Designing an antibody Fv against a HicA family toxin

An arginine stands on a beta strand, its positive side chain next in line to a negative aspartate. Around it lie more strand residues, both charged and uncharged, a short loop and part of a helix. This is our site, on a HicA family addiction module toxin from Pirellulaceae.

The target sequence: MGNQPQLPAREVIRKLKTFGFEKDRQKGSHVVMRNDSTGRSVTIPDHGNKPIRKGTLNSILRQSGVDPDAFWNA

The starting Fv, heavy and light variable domains: VH: QVQLQQSGGGLVQPGGSMKIFCAASGFLKNFPELDWVRQSPEKGLEWVAEIFLVPDGVETYYAESVKGRFTITRDDSKSRMSLQMNSLRAEDTGIYYCSGKIFGKDYWGQGTTVTVSS VL: DIQLTQTPLSLPVSLGDQASISCRSSQSLLLDSGNYYLHWYLQKPGQSPKLLIYKMPKRASGVPDRFSGSGSGTDFTLKISSVEAEDLGVYFCSQDLKLYTFGGGTKLEIK

Structure prediction before any mutation:
């Protein structure tokens, strides 16, 4: 569990799509994704190639309801 | 079903203050963004303010015409959003709607009238 | 800000007519998916607006097939293939690519 790769927004978005999330809209630098089956929404800060901070990613995963282990294996 | 129920509003003198509310019957956190939109005969539908969930809190946005006078807040534990309106002007008169959008579905409150007049 | 210009302001029709309402954006509203950050609403008298088309051209849940959206770039059209009495009211386009803005509205009314 030590050195997990740092993920840019596009990779977080790609992984969330495998769990049924779709892009809903974009507000400035934030992408809103929604899973219509679960009713969950998440917002992803998109700053191009800059990695999403680990704390922010943990908040995204918590909001999404996706199991963290499943997320990393996607 | 989720419904947005509004309260507050009424008559207020120019320069006065008023707070209006929008309560959700479900979970407010299911709305990553919530808006206030007002309507008047002169300007039609006019966006007023937005409160937008981000991972580390909220971001707020205001129309230039209300910036510095209006404050949008949300309290997810009470399933409620508020708009504090200060230094009110006649041009702020209108029907105020709260609105939230969830993937292909749109939710609007019933509207509340704010009248700014002497 | 992104300005939306609707035409016409008023559209008199007979029931059963085809109707077309235009919305022009001051900037491209294109999404990566090929859809657009453009939405259409109908507001009937005394009611709040109701969503018809979102992320153009997607039709909102429960909206009849007679409503469709088309367009590209900055020019968008809402079409009603056969107007029914329940379709009368004021139509608005809106965008939320940037700060939320609305078109001026188009009143669909009986001749």
């Amino acid at each position: 569990m030590g050195n997990q790769p740092q993920l840019p927004a596009r990779e977080v978005i790609r992984k969330l799509k495998t769990f049924g999330f779709e892009k809903d809209r974009q507000k400035g630098s934030h992408v809103v994704m929604r899973n219509d089956s679960t009713g969950r929404s998440v917002t992803i800060p998109d700053h191009g190639n800059k990695p999403i901070r680990k704390g922010t990613l943990n908040s995204i995963l918590r909001q999404s309801g996706v199991d963290p282990d499943a997320f990393w294996n996607a | 079903q989720v419904q947005l129920q509004q309260s507050g509003g009424g008559l207020v003198q120019p320069g006065g203050s008023m707070k209006i509310f929008c309560a959700a019957s479900g979970f407010l956190k299911n709305f990553p963004e919530l808006d206030w939109v007002r309507q008047s005969p002169e300007k039609g539908l006019e966006w007023v303010a937005e409160i937008f969930l981000v991972p580390d809190g909220v971001e707020t946005y205001y129309a230039e015409s209300v910036k510095g006078r209006f404050t949008i807040t949300r309290d997810d534990s009470k399933s409620r959003m508020s708009l504090q309106m200060n230094s009110l002007r006649a041009e702020d008169t209108g029907i105020y709607y709260c609105s939230g959008k969830i993937f292909g579905k749109d939710y609007w409150g019933q509207g509340t009238t704010v009248t700014v007049s002497s | 800000d992104i300005q939306l210009t609707q035409t016409p302001l008023s559209l008199p029709v007979s029931l059963g007519d085809q109707a077309s309402i235009s919305c022009r954006s001051s900037q491209s509203l294109l999404l990566d998916s090929g859809n657009y950050y453009l939405h259409w609403y109908l507001q009937k008298p005394g009611q709040s607006p109701k969503l018809l088309i979102y992320k153009m051209p997607k039709r909102a849940s429960g909206v009849p097939d007679r409503f469709s959206g088309s367009g590209s770039g900055t020019d968008f059209t809402l079409k009603i293939s056969s107007v029914e009495a329940e379709d009368l009211g004021v139509y608005f386009c809106s965008q939320d690519l940037k700060l939320y803005t609305f078109g001026g509205g188009t009143k669909l009314e009986i001749k």

Nothing here is measured: the structures are models, and every statement about binding is a prediction drawn from the modeled interface. Numbering runs sequentially along each chain, without an antibody numbering scheme. Binder residues carry H: for heavy or L: for light. Target residues have no prefix, so our arginine is R25, and H30 is a target histidine. A script picks the swaps, and each variant is built on the best design so far and compared with it. At the outset, the model cannot place the Fv on the target with any confidence.

1. We begin with H:E33→D, H:V54→I and L:L31→D. Predicted binding is stronger, and all three carry forward. The Fv now has a pose we can read. H:D33, in CDR-H1, forms a salt bridge with R25, while H:I54, in CDR-H2, rests against H30. L:D31, in CDR-L1, makes no consistent contact. An acid facing an arginine and a hydrocarbon against a histidine ring both make chemical sense, but with no earlier pose for comparison, we cannot divide the credit.

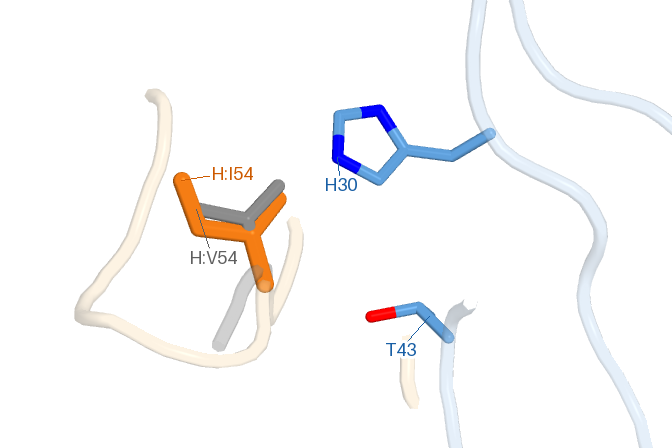
H:V54→I near target H30 and T43, with the old side chain in gray, the new one in orange and target residues in blue. Each close-up shows one of several predicted models, with close polar atoms joined by dashes; the text goes by what most predictions agree on, which may be fewer bonds.

2. This variant combines H:N30→Y and H:P32→I in CDR-H1. Predicted binding is essentially unchanged, so neither is kept. H:N30 only skims R34 and the stretch from G39 to S41, and the tyrosine finds no lasting partner. H:P32 lies against V32 and S41, whereas the isoleucine keeps just S41. Elsewhere, L:K55 gains a hydrogen bond to the D24 backbone, while CDR-H3 loses packing on R34 and E22. The gains and losses may simply cancel.

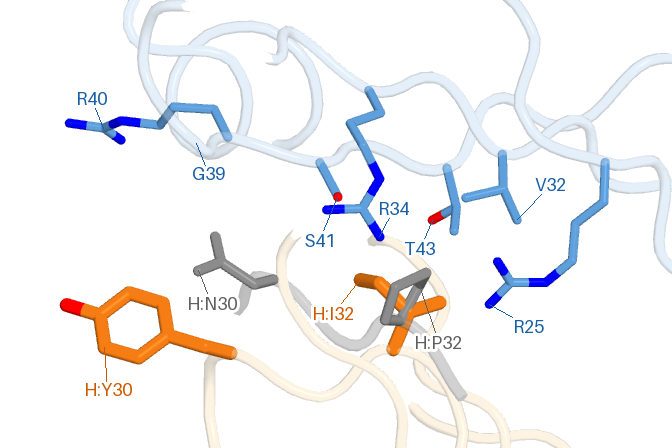
H:P32→I and H:N30→Y, with target R25, V32, R34, G39, R40, S41 and T43.

3. With H:F52→Y, H:L53→I and L:D96→N, predicted binding is weaker, and we stay where we are. H:F52, in CDR-H2, sits against K27, H30, V32 and T43. Tyrosine adds a hydrogen bond to the K27 backbone but gives up H30 and V32. Position H:53 keeps its backbone hydrogen bond to T43, and L:96 still only grazes R25. The pose moves, H:E50 pairs with R25, and CDR-H3 loses its hold on R34, E22 and D24. New polar contacts, it seems, need not repay lost packing.

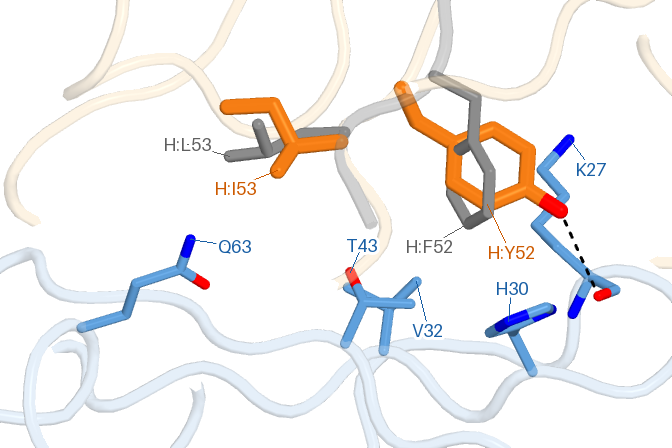
H:F52→Y and H:L53→I, with target K27, H30, V32, T43 and Q63.

4. Next come H:N30→D and H:P55→H. Predicted binding weakens, and the pair is dropped. There is no longer a reliable pose, so we can reason only from the old contacts. H:N30 is at the margin, but H:P55, in CDR-H2, nestles against T43 and the helix residues T56 and I60. A larger, polar histidine may fit there poorly, and removing proline may loosen the loop. The aspartate could also contribute.

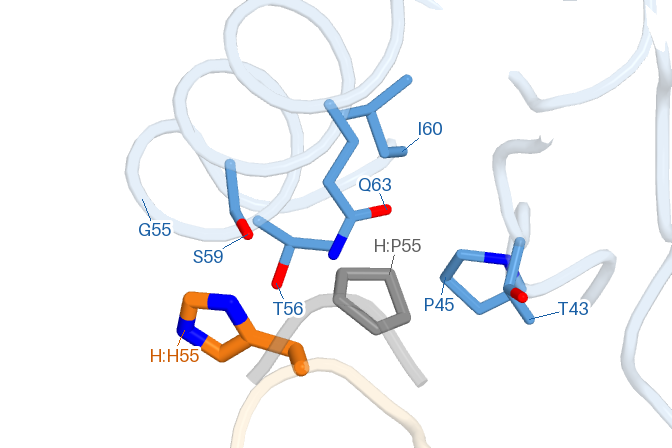
H:P55→H, with target T43, P45, G55, T56, S59, I60 and Q63.

5. The swaps H:N30→L and H:L53→E give weaker predicted binding, and both are set aside. Again the model cannot settle on a pose. Leucine removes a polar amide from the edge of the site, and glutamate adds a charge at a position that binds T43 through its backbone. Those old contacts do not tell us which swap is responsible.

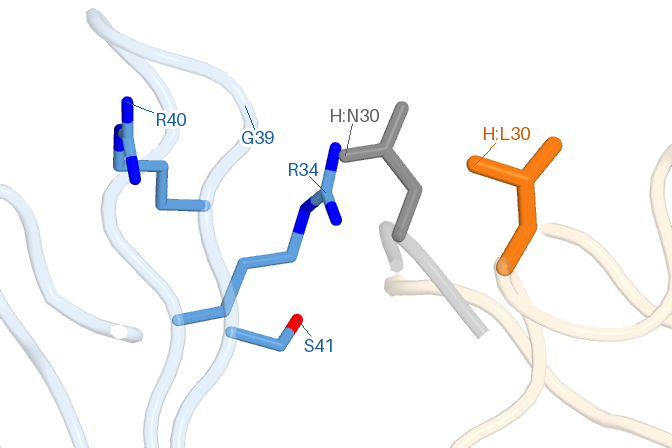
H:N30→L, with target R34, G39, R40 and S41.

6. Now H:P32→I is paired with H:F52→L. The prediction is stronger binding, and this becomes the best design so far. H:I32 trades the proline's contact with V32 for a run along S41, V42 and T43. H:L52 lets go of H30 but keeps K27, V32 and T43. Around them, H:D33 gains a salt bridge with R34, H:E50 gains one with R25, and framework residue H:Y61 leans on K27, although CDR-H3 loses some packing. Perhaps the two aliphatic side chains seat the Fv so that its acids reach the arginines. The same isoleucine brought no gain in variant 2, so its partner swap appears to matter.

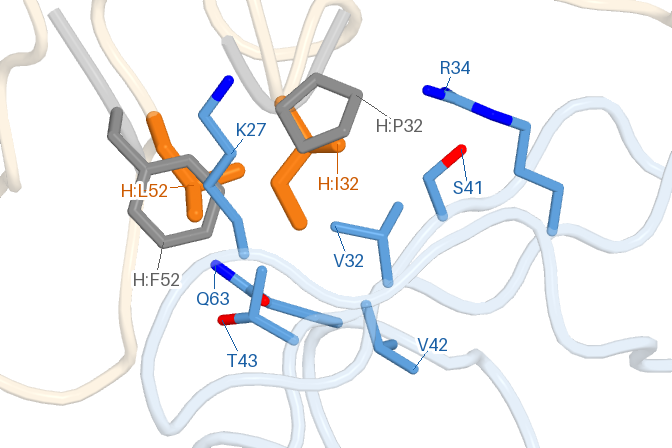
H:F52→L and H:P32→I, with target K27, V32, R34, S41, V42, T43 and Q63.

7. Here we have H:L53→E, H:I102→V, L:N35→I and L:Y36→T. Predicted binding strengthens, and all four are retained. H:E53 preserves the backbone hydrogen bond to T43, as leucine and isoleucine did. In CDR-H3, H:V102 settles onto G39, which the isoleucine hardly reached; glycine has no side chain, so it allows a close approach. In CDR-L1, L:I35 gains packing on K23, probably along its hydrocarbon stem, while position L:36 stays out of contact. H:N30 also picks up a hydrogen bond to the G39 backbone. Since glutamate at H:53 is tolerated here, suspicion in variant 5 shifts toward H:N30→L, though the background has changed.

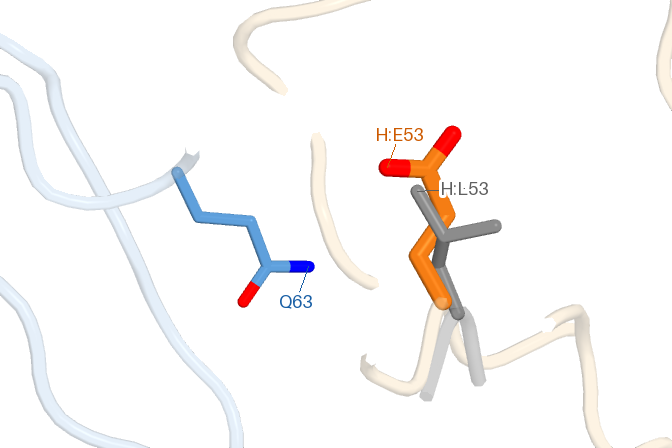
H:L53→E, with target Q63.

8. For H:N30→W with H:G104→E, predicted binding is weaker, and neither swap stays. Tryptophan only brushes G39, losing the asparagine's hydrogen bond. H:G104, in CDR-H3, bonds to D36 through its backbone, whereas glutamate makes no stable contact. H:V102 comes off G39 as well. New contacts from H:E50 to K27 and from H:E59 to H30 do not make up the difference. Small residues may be what lets these loops approach the target around D36 and G39.

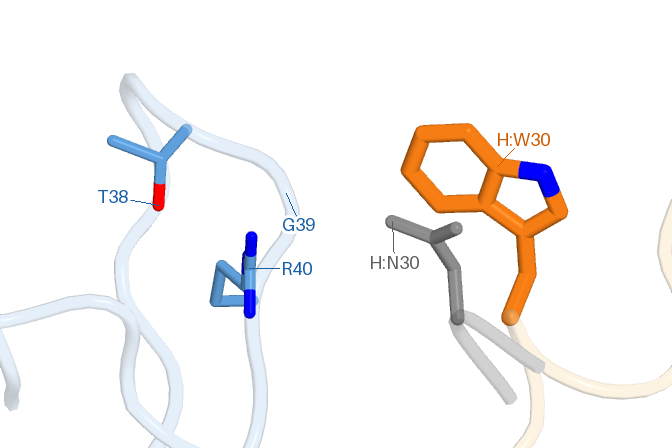
H:N30→W, with target T38, G39 and R40.

9. Take H:L52→E and H:E59→T, both in CDR-H2. Predicted binding is far weaker, and the variant is discarded. No dependable pose survives. H:E59 has only a glancing contact with H30, while H:L52 packs against K27 and T43, making it the likelier cause. A glutamate near a lysine may look attractive, but covering a charge at a packed position is costly unless the geometry suits a salt bridge.

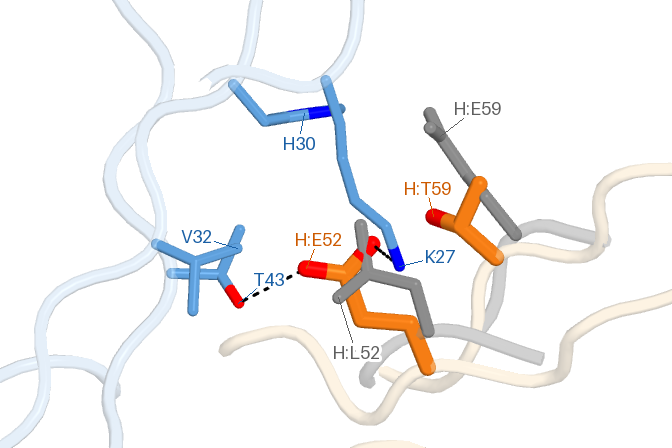
H:L52→E and H:E59→T, with target K27, H30, V32 and T43.

10. The pair H:I32→Y and L:Y37→H makes predicted binding much weaker, so we keep the previous residues. H:Y32 hydrogen bonds to D24 and lies against V32, R34 and S41, leaving V42 and T43. Meanwhile, H:D33 loses its bridge to R34 and H:N30 its bond to G39. Position L:37 stays against R25, which even gains polar contacts from L:D96 and L:Y100. My reading is that the bulky tyrosine disturbs CDR-H1, though the histidine is not tested alone.

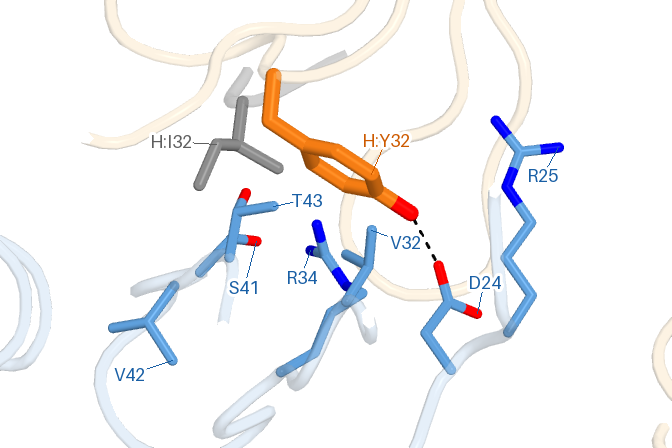
H:I32→Y, with target D24, R25, V32, R34, S41, V42 and T43.

11. We try H:I54→L and L:Y100→R. Predicted binding holds about level, and the best design so far stands. Leucine rests on H30 just as isoleucine does, suggesting that either branching pattern will serve. In CDR-L3, L:Y100 scarcely reaches R25, and the arginine has no persistent contact, so there is little to lose.

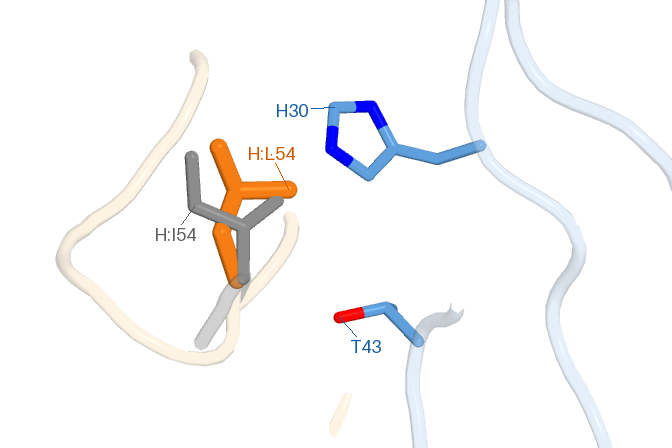
H:I54→L, with target H30 and T43.

12. This variant carries H:D33→N, H:G104→E and L:I35→K. Predicted binding is weaker by a wide margin, and none is adopted. Asparagine is about the size of aspartate but neutral. It escapes the nearby negative charge of D24, yet exchanges salt bridges with R25 and R34 for a hydrogen bond to R34. H:E104 replaces the backbone bond to D36 with packing that puts acid beside acid. L:K35 scarcely meets K23, where isoleucine packed, and the contacts from H:N30 and H:V102 to G39 disappear. Each swap worsens the charge match, so each may share the blame.

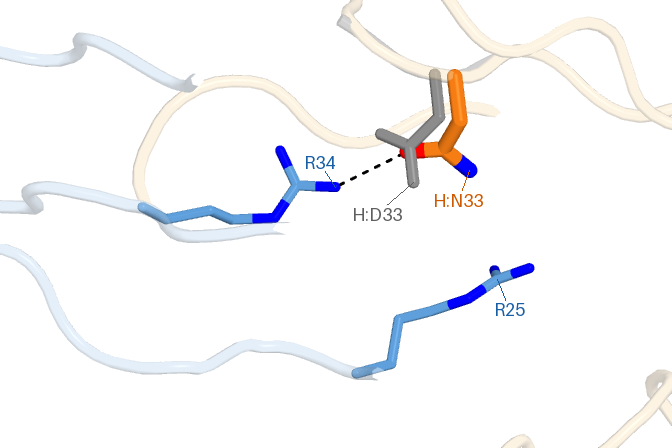
H:D33→N, with target R25 and R34.

13. With H:F103→L, L:D31→L and L:L99→Q, we get far weaker predicted binding, and the swaps are left behind. H:F103, in CDR-H3, covers T38 and G39, while the smaller leucine only grazes R34. By now L:D31 has a salt bridge with K23, which leucine cannot make. Position L:99 has little contact either way. The H:N30 bond to G39 and the H:D33 bridge to R34 also go. Both the flat ring and the light-chain acid plausibly help hold the pose.

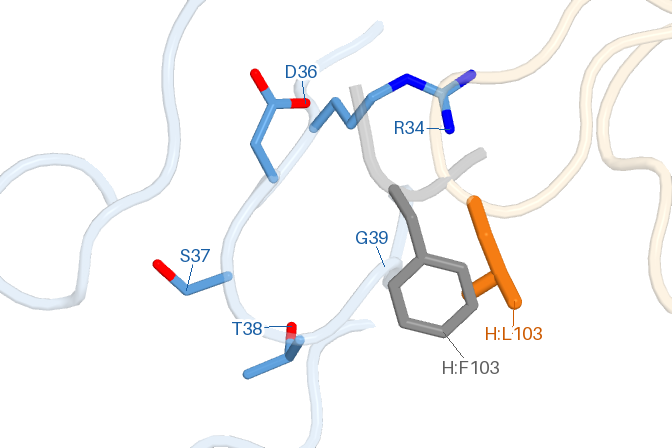
H:F103→L, with target R34, D36, S37, T38 and G39.

14. Consider H:I32→K, H:D33→A, H:E59→I and L:Y37→T. Predicted binding is much weaker, and nothing carries forward. H:K32 hydrogen bonds to Q63 and the S41 backbone, but leaves V42 and T43. H:I59 gains packing on H30. Against that, alanine forfeits the bridges to R25 and R34, and threonine loses the tyrosine's contact with R25. H:K101 also loses its bridge to D24 and sits near R25. Removing an acid and adding a lysine probably suits these arginines poorly, whatever hydrogen bonds appear.

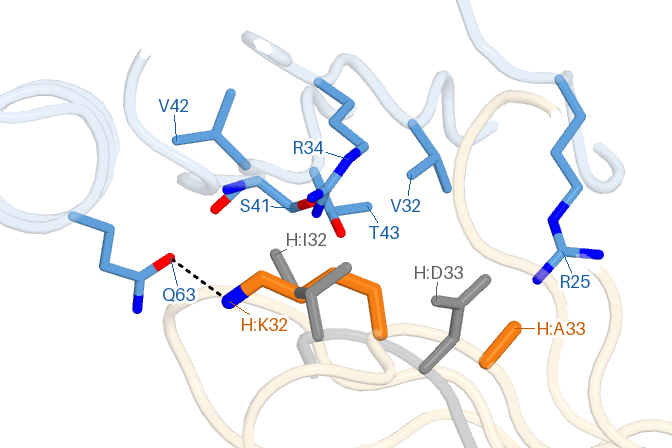
H:I32→K and H:D33→A, with target R25, V32, R34, S41, V42, T43 and Q63.

15. The swaps H:I54→S and H:K101→S leave predicted binding far weaker, and both are rejected. H:S54 merely skims H30 and T43, apparently too small to pack as isoleucine and leucine do. H:K101, in CDR-H3, bridges to D24 and lies along R34 despite their like charges; serine does neither. H:D33 again loses R34, and H:N30 loses its bond to G39. The lysine may help by balancing the charge where H:D33 and D24 come close.

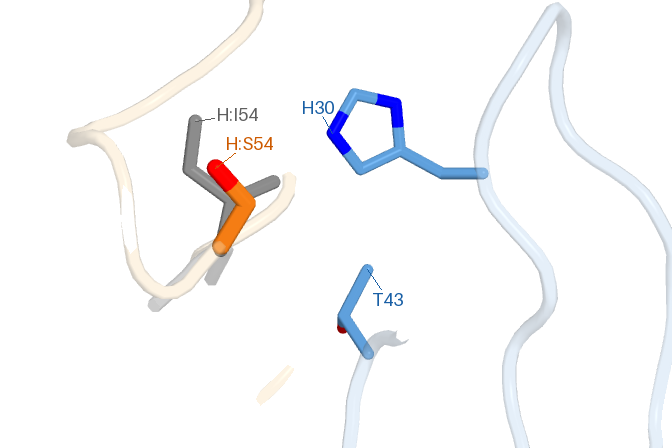
H:I54→S, with target H30 and T43.

16. We turn to H:L28→F and L:L97→A. Predicted binding is stronger, and both are kept. Position H:28, in CDR-H1, has no regular target contact before or after. In CDR-L3, L:A97 just brushes Q26, where leucine had no lasting contact. These contacts do not explain the gain; an effect on loop shape is only a guess.

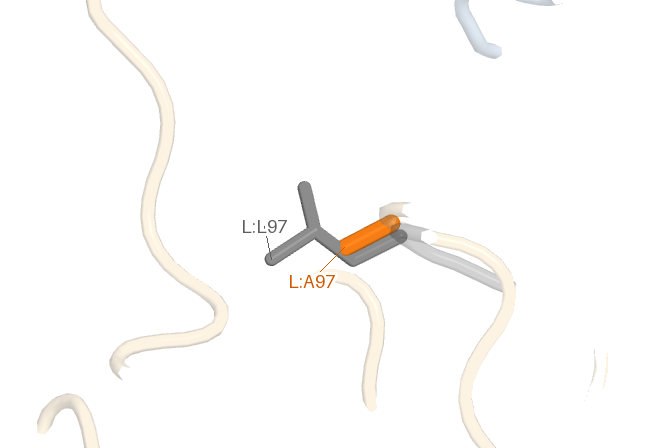
L:L97→A, with no target residue close enough to be drawn.

Variant 16 is the best design overall, with a confidently modeled interface and far stronger predicted binding than the start. It keeps the swaps of variants 1, 6, 7 and 16.

Its sequence: VH: QVQLQQSGGGLVQPGGSMKIFCAASGFFKNFIDLDWVRQSPEKGLEWVAEILEIPDGVETYYAESVKGRFTITRDDSKSRMSLQMNSLRAEDTGIYYCSGKVFGKDYWGQGTTVTVSS VL: DIQLTQTPLSLPVSLGDQASISCRSSQSLLDDSGITYLHWYLQKPGQSPKLLIYKMPKRASGVPDRFSGSGSGTDFTLKISSVEAEDLGVYFCSQDAKLYTFGGGTKLEIK

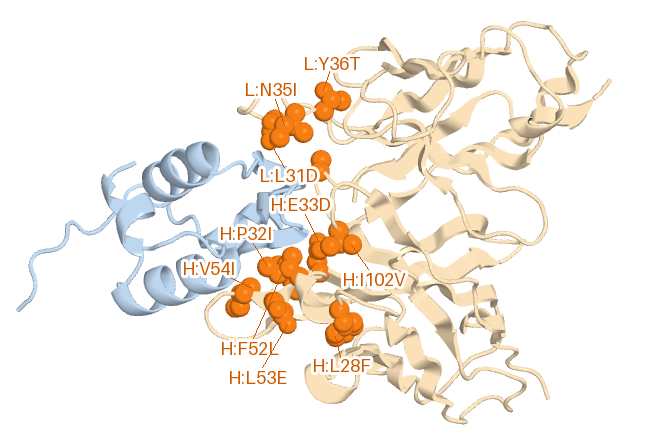
The whole final complex, with the target in pale blue, the binder in pale orange and side chains that differ from the start as orange spheres.

So what does this target want? Because the swaps come in groups, the answer for any one position is an inference. The predictions favor a matched set of charges: H:D33 facing R25 and R34, H:E50 facing R25 and K27, L:D31 facing K23, and the lysines H:K101 and L:K55 facing D24.

Around those charges, they favor snug packing. That means isoleucine at H:32 along S41 to T43, leucine at H:52 against K27 and T43, isoleucine or leucine at H:54 on H30, and proline at H:55 against T43 and the helix. H:V102 and the ring of H:F103 cover the region of T38 and G39, while L:I35 lies on K23 and L:Y37 on R25. Backbone hydrogen bonds complete the fit, from the side of asparagine H:N30 at G39, glycine H:G104 at D36, and the more tolerant position H:53 at T43.

The predictions argue against neutralizing H:D33, putting bulky or charged residues at H:32 and H:52, shrinking H:54, H:101 or H:103, and bringing an acid up to D36. Above all, they favor preserving the existing salt bridges and packing over trading them for a new hydrogen bond.